# Nanobody variants at the surface of TsaE

The target was the bacterial tRNA threonylcarbamoyladenosine biosynthesis protein TsaE.

Target sequence: MPSRRLLADETATRTAGGKLARLVKPPLFVALKGELGAGKTTFAGGFAAGLGHKGAVASPTFAMVNEYRKLTPRVVHMDLYRAGPLDLPGLALEEYFEDAGAVCLVEWPENAGDLLPKDRLEVTLHHAKEGRTLAWHGTGARSKALAAKWRP

Starting nanobody, numbered sequentially along the chain: EVQLVESGGGVVQPGGSLRLSCAASGFNIGSFRMYWYRQAAGIERELIASIFPGLPPEYVKSVKGRFTISRDNSENTMYLQMNSLRAEDTGLYYCATRAYSEDSELGVSHWGQGTLVTVSS

A model of the two together, with the target as the first chain:
Amino acid sequence: MPSRRLLADETATRTAGGKLARLVKPPLFVALKGELGAGKTTFAGGFAAGLGHKGAVASPTFAMVNEYRKLTPRVVHMDLYRAGPLDLPGLALEEYFEDAGAVCLVEWPENAGDLLPKDRLEVTLHHAKEGRTLAWHGTGARSKALAAKWRP
Amino acid sequence: EVQLVESGGGVVQPGGSLRLSCAASGFNIGSFRMYWYRQAAGIERELIASIFPGLPPEYVKSVKGRFTISRDNSENTMYLQMNSLRAEDTGLYYCATRAYSEDSELGVSHWGQGTLVTVSS
Repeated sequence: MPSRRLLADETATRTAGGKLARLVKPPLFVALKGELGAGKTTFAGGFAAGLGHKGAVASPTFAMVNEYRKLTPRVVHMDLYRAGPLDLPGLALEEYFEDAGAVCLVEWPENAGDLLPKDRLEVTLHHAKEGRTLAWHGTGARSKALAAKWRP
Repeated sequence: EVQLVESGGGVVQPGGSLRLSCAASGFNIGSFRMYWYRQAAGIERELIASIFPGLPPEYVKSVKGRFTISRDNSENTMYLQMNSLRAEDTGLYYCATRAYSEDSELGVSHWGQGTLVTVSS
């Protein structure tokens, strides 16, 4: 059911993100799944670069949220690694997830619990013997259409 | 398929101890956040503890210092050590996760069937 592809290296991971960025229209929620070091932040960096961001993209693990308000569409990059279940109510994640003018890229999306938008693109990166595997699928009408068009 | 099976519940006196187990299959417990919830009669399930690789465990105030969550990745099993039990700890105890695979959607909570703890005075 999910589409799959091998990504040879870090450049391929960035390129996949950039190719997705050229297809998106807000609102869009991208759930970035995968273990530590699997390339999620590299992918997010490629995505931001594809929208014209210049400069490094680091995961906002400590701050949880980086907003790229100058990009069109706006990008909200989140890392929920440190978001424990007791912290969730105080984070008001719904305000970010439901922003019609933004594209959300969320690392460790499983930590958002029931707050995840129903229509989302799920992207999974895993380590492979050489490089990474990329898998993706949509969960609703908009994300499924995007998943069908994306050629990472 | 993600499956969770709790065990270890029973009847204890106030001040006693129990150790609950949550045997997991269909995913690697060491890769996902795991939760313990409890449900007293007529009340909604409440989170009591969680554990996630690389971070300290979290506990609600009512159990902190008395309960200890842990896991054994080689047995794919999570535990809840409950000490200094009180009557208000009586309830049905569930383990839970939001573990996923490449083929499954996020946002689905997986629950065990629960194990009953009764603290009798």

All structures, and all verdicts on whether an edit strengthened, weakened or preserved binding, were computed rather than measured.

## The contacts around target Pro85, Tyr81 and Glu110

The first candidate combined Ser50Ile and Arg98His in the binder. Ser50, in CDR2, had rested against target Pro85, and Arg98, in CDR3, against target Gly113. The pair was expected to reduce affinity sharply, so the starting design remained the reference. No reliable pose emerged to show which edit was responsible.

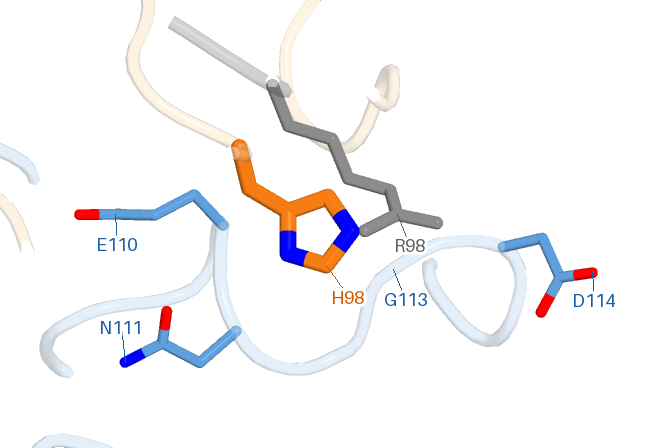
Arg98His, with the old side chain in gray, the new one in orange, and target Glu110, Asn111, Gly113 and Asp114 in blue. In every panel, a dashed line is a polar contact in that particular model; the text follows the consensus of the predictions, so the two can differ.

Phe52Tyr added a hydroxyl to a CDR2 ring that lay against target Tyr81 and Trp108. This candidate underperformed in silico and could not be placed with confidence. Possibly the aromatic patch offered the hydroxyl no partner to compensate for lost water.

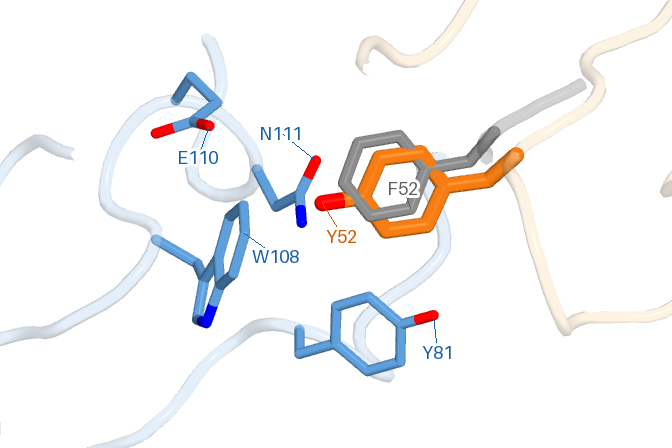
Phe52Tyr beside target Tyr81, Trp108, Glu110 and Asn111.

Phe32Leu changed a CDR1 residue that only grazed target Glu110. The result was expected to be a far weaker binder, and its pose was uncertain. So slight a contact did not explain the loss, though the ring may have supported the binder's own loops.

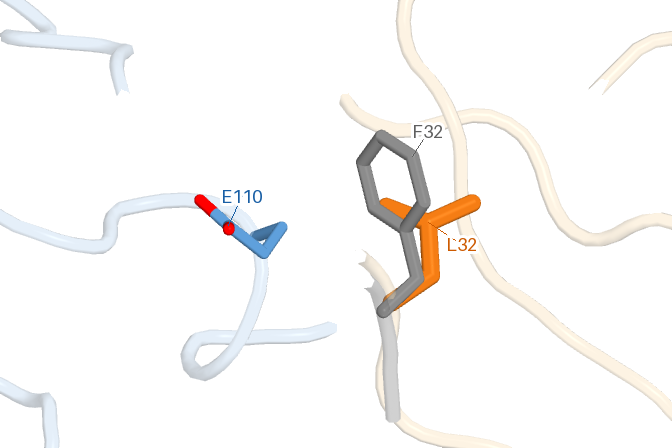
Phe32Leu, overlaid on the reference pose, near target Glu110.

Leu55Phe, Glu102Asp and Leu106Glu came together. In CDR2, Leu55 had touched target Tyr81 and Arg82. In CDR3, Glu102 had formed a salt bridge with target Arg4 and a hydrogen bond to His126, while Leu106 sat among target Lys33, Pro109, Glu110, Leu116 and Glu122. The candidate was far inferior by the score, with no dependable pose. A carboxylate at 106, amid nonpolar and acidic neighbours, was a plausible cause, but it was not tested alone.

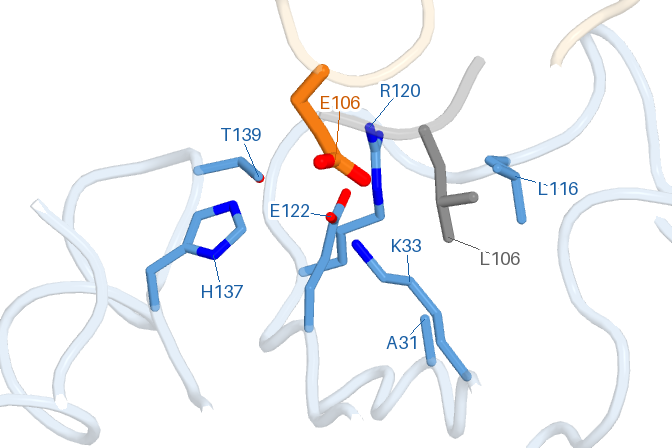
Leu106Glu, overlaid on the reference pose, with target residues including Lys33, Leu116, Arg120 and Glu122.

The next candidate carried Arg33Phe, Tyr59Leu and Tyr100Ser. Binder Arg33 had leaned on target Pro85, and Tyr59 had brushed target Leu86. Tyr100, in CDR3, had packed against target Lys33 and Glu110 and hydrogen-bonded to the Gly34 backbone. These edits were expected to hurt badly, and the binding mode was unresolved. Serine probably could not fill the tyrosine's space, although the other edits may have contributed.

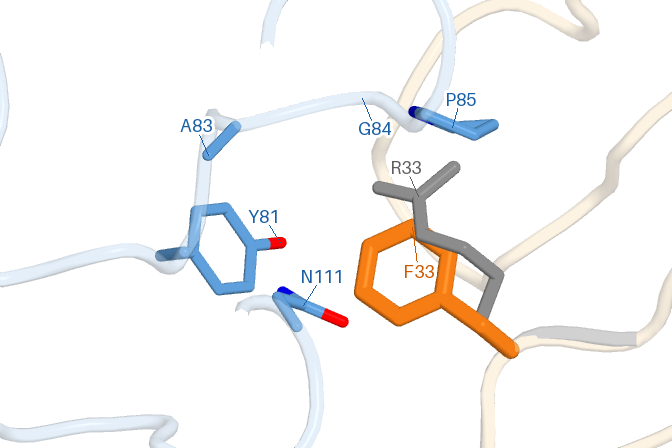
Arg33Phe, overlaid on the reference pose, near target Tyr81, Ala83, Gly84, Pro85 and Asn111.

## CDR3 and the CDR2 loop

Tyr59Ala, Arg98Leu and Tyr100Thr replaced the side chains that met target Leu86, Gly113 and the Lys33–Glu110 patch, respectively. The combination underperformed heavily in silico and gave no trustworthy complex. Losing the ring at 100 was again a suspect, and again it was not isolated.

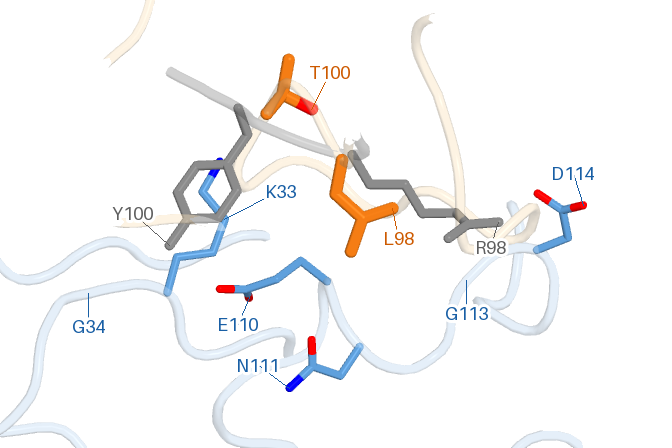
Tyr100Thr and Arg98Leu, overlaid on the reference pose, with target Lys33, Gly34, Glu110, Asn111, Gly113 and Asp114.

Pro53Leu was paired with Tyr100Trp. The backbone of Pro53, in CDR2, had hydrogen-bonded to target Tyr81, while Tyr100 engaged target Lys33, Gly34 and Glu110. The pair was expected to enhance affinity greatly and became the reference.

Leu53 packed against target Tyr81 and Trp108. Trp100 covered the tyrosine's patch, reached target Thr124 and His126, and hydrogen-bonded to Glu110. Elsewhere, binder Arg98 gained a salt bridge to target Asp114, and Glu102 settled against target Arg4. Both larger side chains plausibly buried more surface, so neither could claim the gain alone.

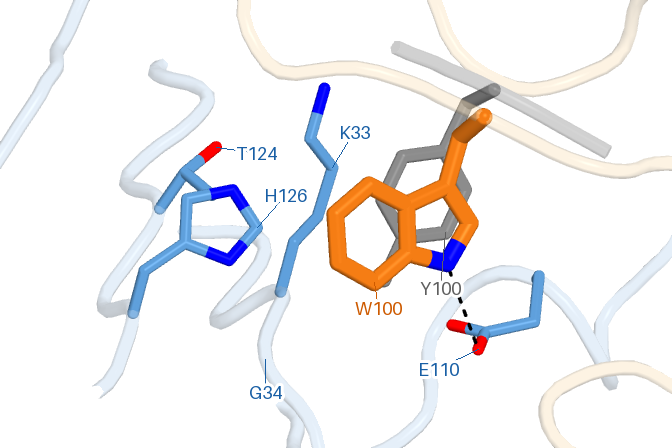
Tyr100Trp with target Lys33, Gly34, Glu110, Thr124 and His126.

On that background came Gly54Asp and Leu106Met. Gly54 had only skimmed target Tyr81, whereas Leu106 occupied its pocket with backbone hydrogen bonds to target Arg120 and Glu122. The candidate was inferior by the score. Asp54 stayed marginal, and Met106 kept most neighbours but lost Glu122. Binder Phe52 gained target Asn111, but other CDR3 contacts with target Gly34, Lys33 and Arg4 loosened, suggesting that methionine seated the loop less well than branched leucine.

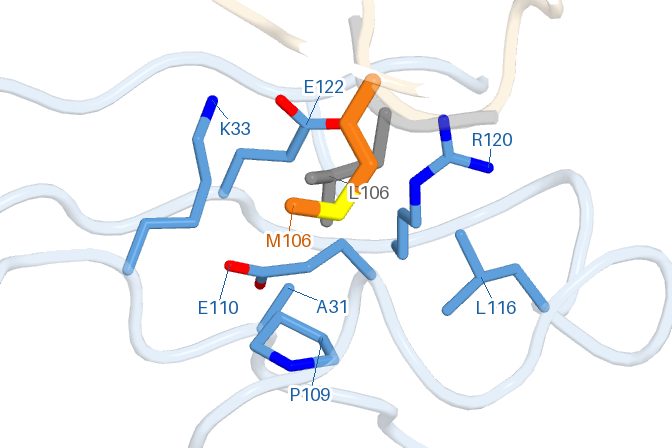
Leu106Met among target Ala31, Lys33, Pro109, Glu110, Leu116, Arg120 and Glu122.

Phe52Tyr returned alongside Glu58Ala and Ser104Gly. Phe52 had met target Tyr81 and Trp108, Glu58 had touched target Gly84 near the like-charged Asp87, and the Ser104 backbone had hydrogen-bonded to target Lys33. This was expected to be a much weaker binder, and no pose was convincing. Tyr52 had already fared poorly alone, and glycine might also have made CDR3 too flexible.

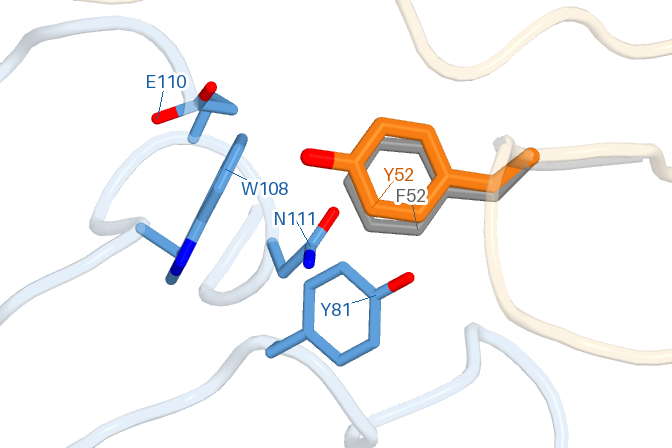
Phe52Tyr, overlaid on the reference pose, with target Tyr81, Trp108, Glu110 and Asn111.

## The CDR1 edge and the CDR3 face

Asn28Thr altered a CDR1 position with no persistent target contact. It was expected to leave affinity about unchanged and was not kept. Threonine made no steady contact either, consistent with a position outside the interface.

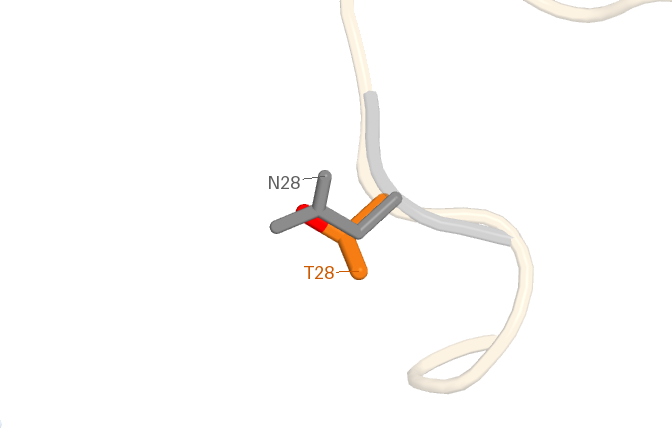
Asn28Thr, with no target residue near enough to draw.

Arg98Tyr replaced the arginine that lay on target Gly113 and paired with Asp114. It outperformed the reference in silico and was carried forward. Tyr98 packed against both residues, and binder Phe32 now rested on target Glu110. The salt bridge disappeared, as did hydrogen bonds from binder Arg33 to target Asn111 and from binder Ser101 to target Lys33, and the packing of Glu102 on target Arg4. A broad ring apparently suited this loop better than a flexible, charged chain.

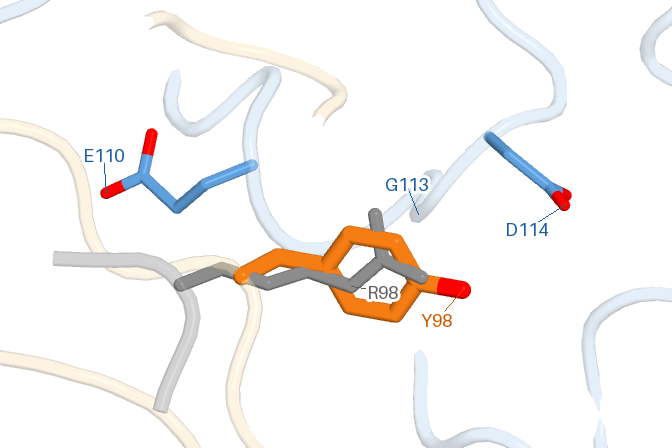
Arg98Tyr beside target Glu110, Gly113 and Asp114.

Arg33Asn, Leu55Tyr and Trp100Phe followed. Arg33 had contacted target Pro85, Leu55 target Tyr81 and Arg82, and Trp100 target Lys33, Glu110, Thr124 and His126. Together the edits were expected to reduce affinity severely, and the complex could not be modelled reliably. Phenylalanine lacks the indole NH that could bond to Glu110, which may have been part of the cost.

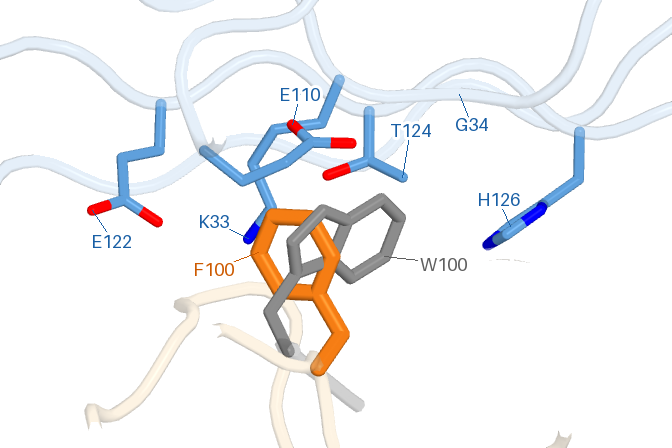
Trp100Phe, overlaid on the reference pose, with target Lys33, Gly34, Glu110, Glu122, Thr124 and His126.

## The rim of the interface

Gly54Asp was then tried alone, at the glycine that lightly touched target Tyr81. It was about level by the score, and the reference stood. Asp54 made no lasting contact. Its neutrality pointed to Leu106Met as the likelier cause of that earlier pair's decline, although the background had since changed.

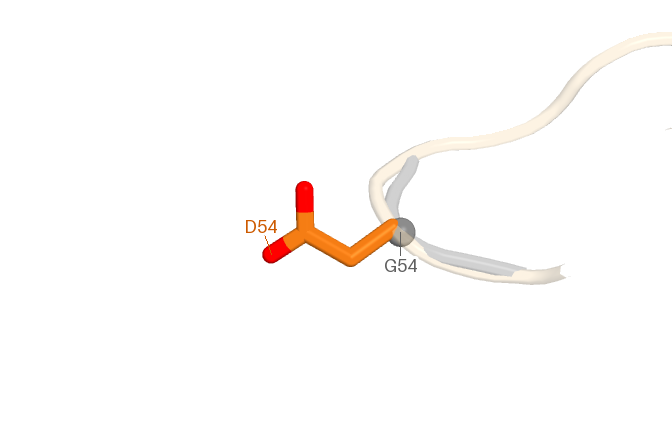
Gly54Asp, with no target residue within drawing range.

Another candidate joined Gly54Asp to Ser104Leu and Glu105Pro. Gly54 lay at the fringe of target Tyr81, and neither CDR3 residue held a steady target contact in this reference. The set was expected to help, and it became the reference. None of the new residues engaged the target consistently, so contacts did not explain the gain. Proline might have stiffened CDR3 just ahead of Leu106, but no variant separated it from the other edits.

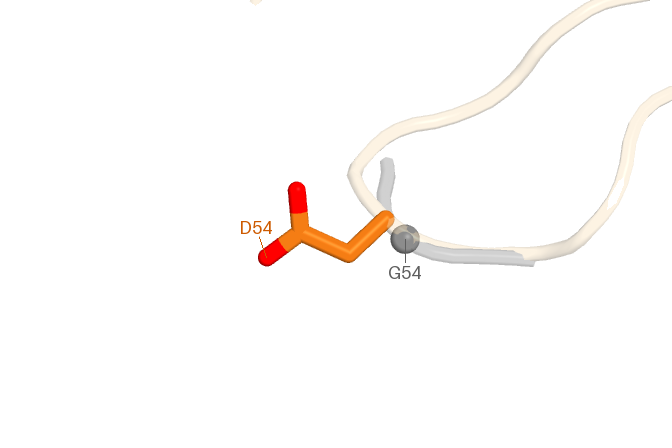
Gly54Asp in the combined candidate, with no target residue close enough to show.

Phe32Trp enlarged the CDR1 ring resting on target Glu110. In silico, it underperformed by a wide margin. Trp32 still touched Glu110, and binder Arg33 regained its hydrogen bond to target Asn111, but Phe52 lost target Asn111 and Leu53 lost target Trp108. Since leucine had also fared badly here, the position seemed to need phenylalanine's particular shape, perhaps to position the neighbouring loops.

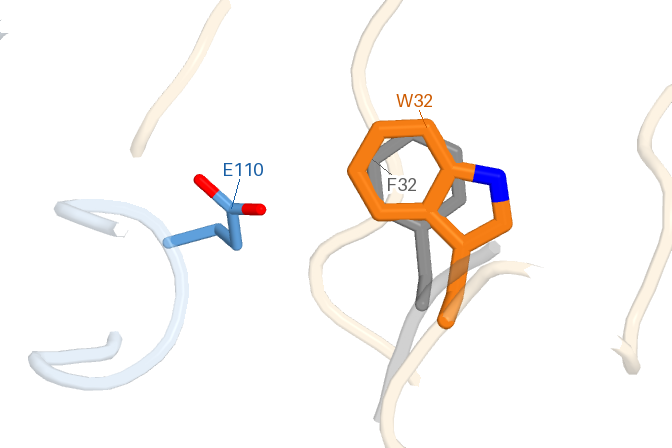
Phe32Trp next to target Glu110.

Leu55Gln and Glu58Gln put amides in CDR2, where Leu55 had lain on target Tyr81 and Arg82, and Glu58 on target Gly84 near Asp87. Predicted affinity hardly moved, and the edits were not adopted. Gln55 packed against Tyr81 and hydrogen-bonded to its backbone, but left Arg82. Gln58 touched target Gly84 and Leu86 and hydrogen-bonded to the Leu86 backbone and Asp87. Binder Leu53 lost target Trp108, so lost packing may have offset the new polar contacts.

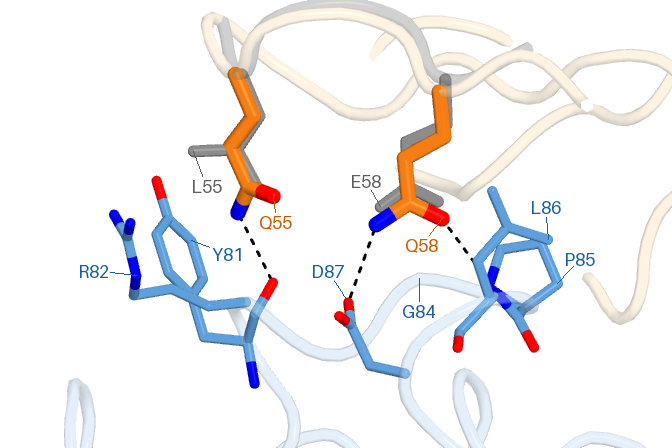
Glu58Gln and Leu55Gln with target Tyr81, Arg82, Gly84, Pro85, Leu86 and Asp87.

## The whole interface

The best design carried Pro53Leu, Gly54Asp, Arg98Tyr, Tyr100Trp, Ser104Leu and Glu105Pro. It was expected to be a far stronger binder than the start, and its interface was modelled with confidence.

Final sequence: EVQLVESGGGVVQPGGSLRLSCAASGFNIGSFRMYWYRQAAGIERELIASIFLDLPPEYVKSVKGRFTISRDNSENTMYLQMNSLRAEDTGLYYCATYAWSEDLPLGVSHWGQGTLVTVSS

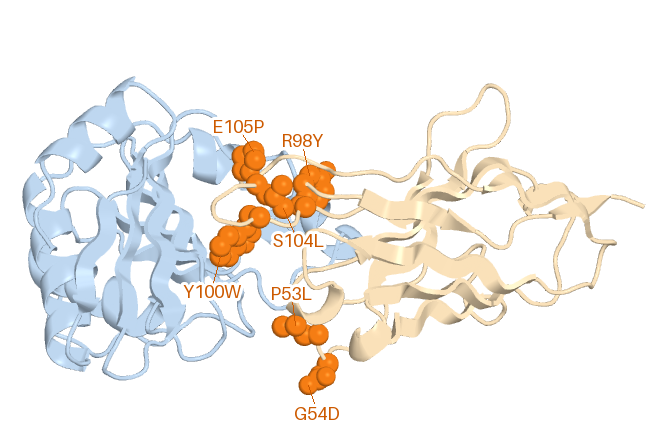
The final complex, with the target in pale blue, the binder in pale orange, and side chains that differ from the start as orange spheres.

Against TsaE, the predictions favored broad aromatic and nonpolar contacts. In CDR3, that meant tyrosine at 98 over target Gly113 and Asp114, tryptophan at 100 against target Lys33 and Glu110, and leucine at 106 beside target Pro109 and Leu116, with Glu102 retaining its salt bridge to target Arg4. In CDR2, they favored Phe52 and Leu53 on target Tyr81 and Trp108, although Leu53 and Trp100 were only introduced together. Binder Arg33, Tyr35, Leu47 and Ser50 surrounded target Pro85, and Asp54, Leu104 and Pro105 were favored as a set without steady contacts.

The predictions tolerated threonine at binder position 28 and paired glutamines at 55 and 58. They argued most directly against leucine or tryptophan in place of Phe32 and against tyrosine at 52. With less certainty, because those edits came in groups, they also disfavored smaller side chains at 100 and glutamate or methionine at 106.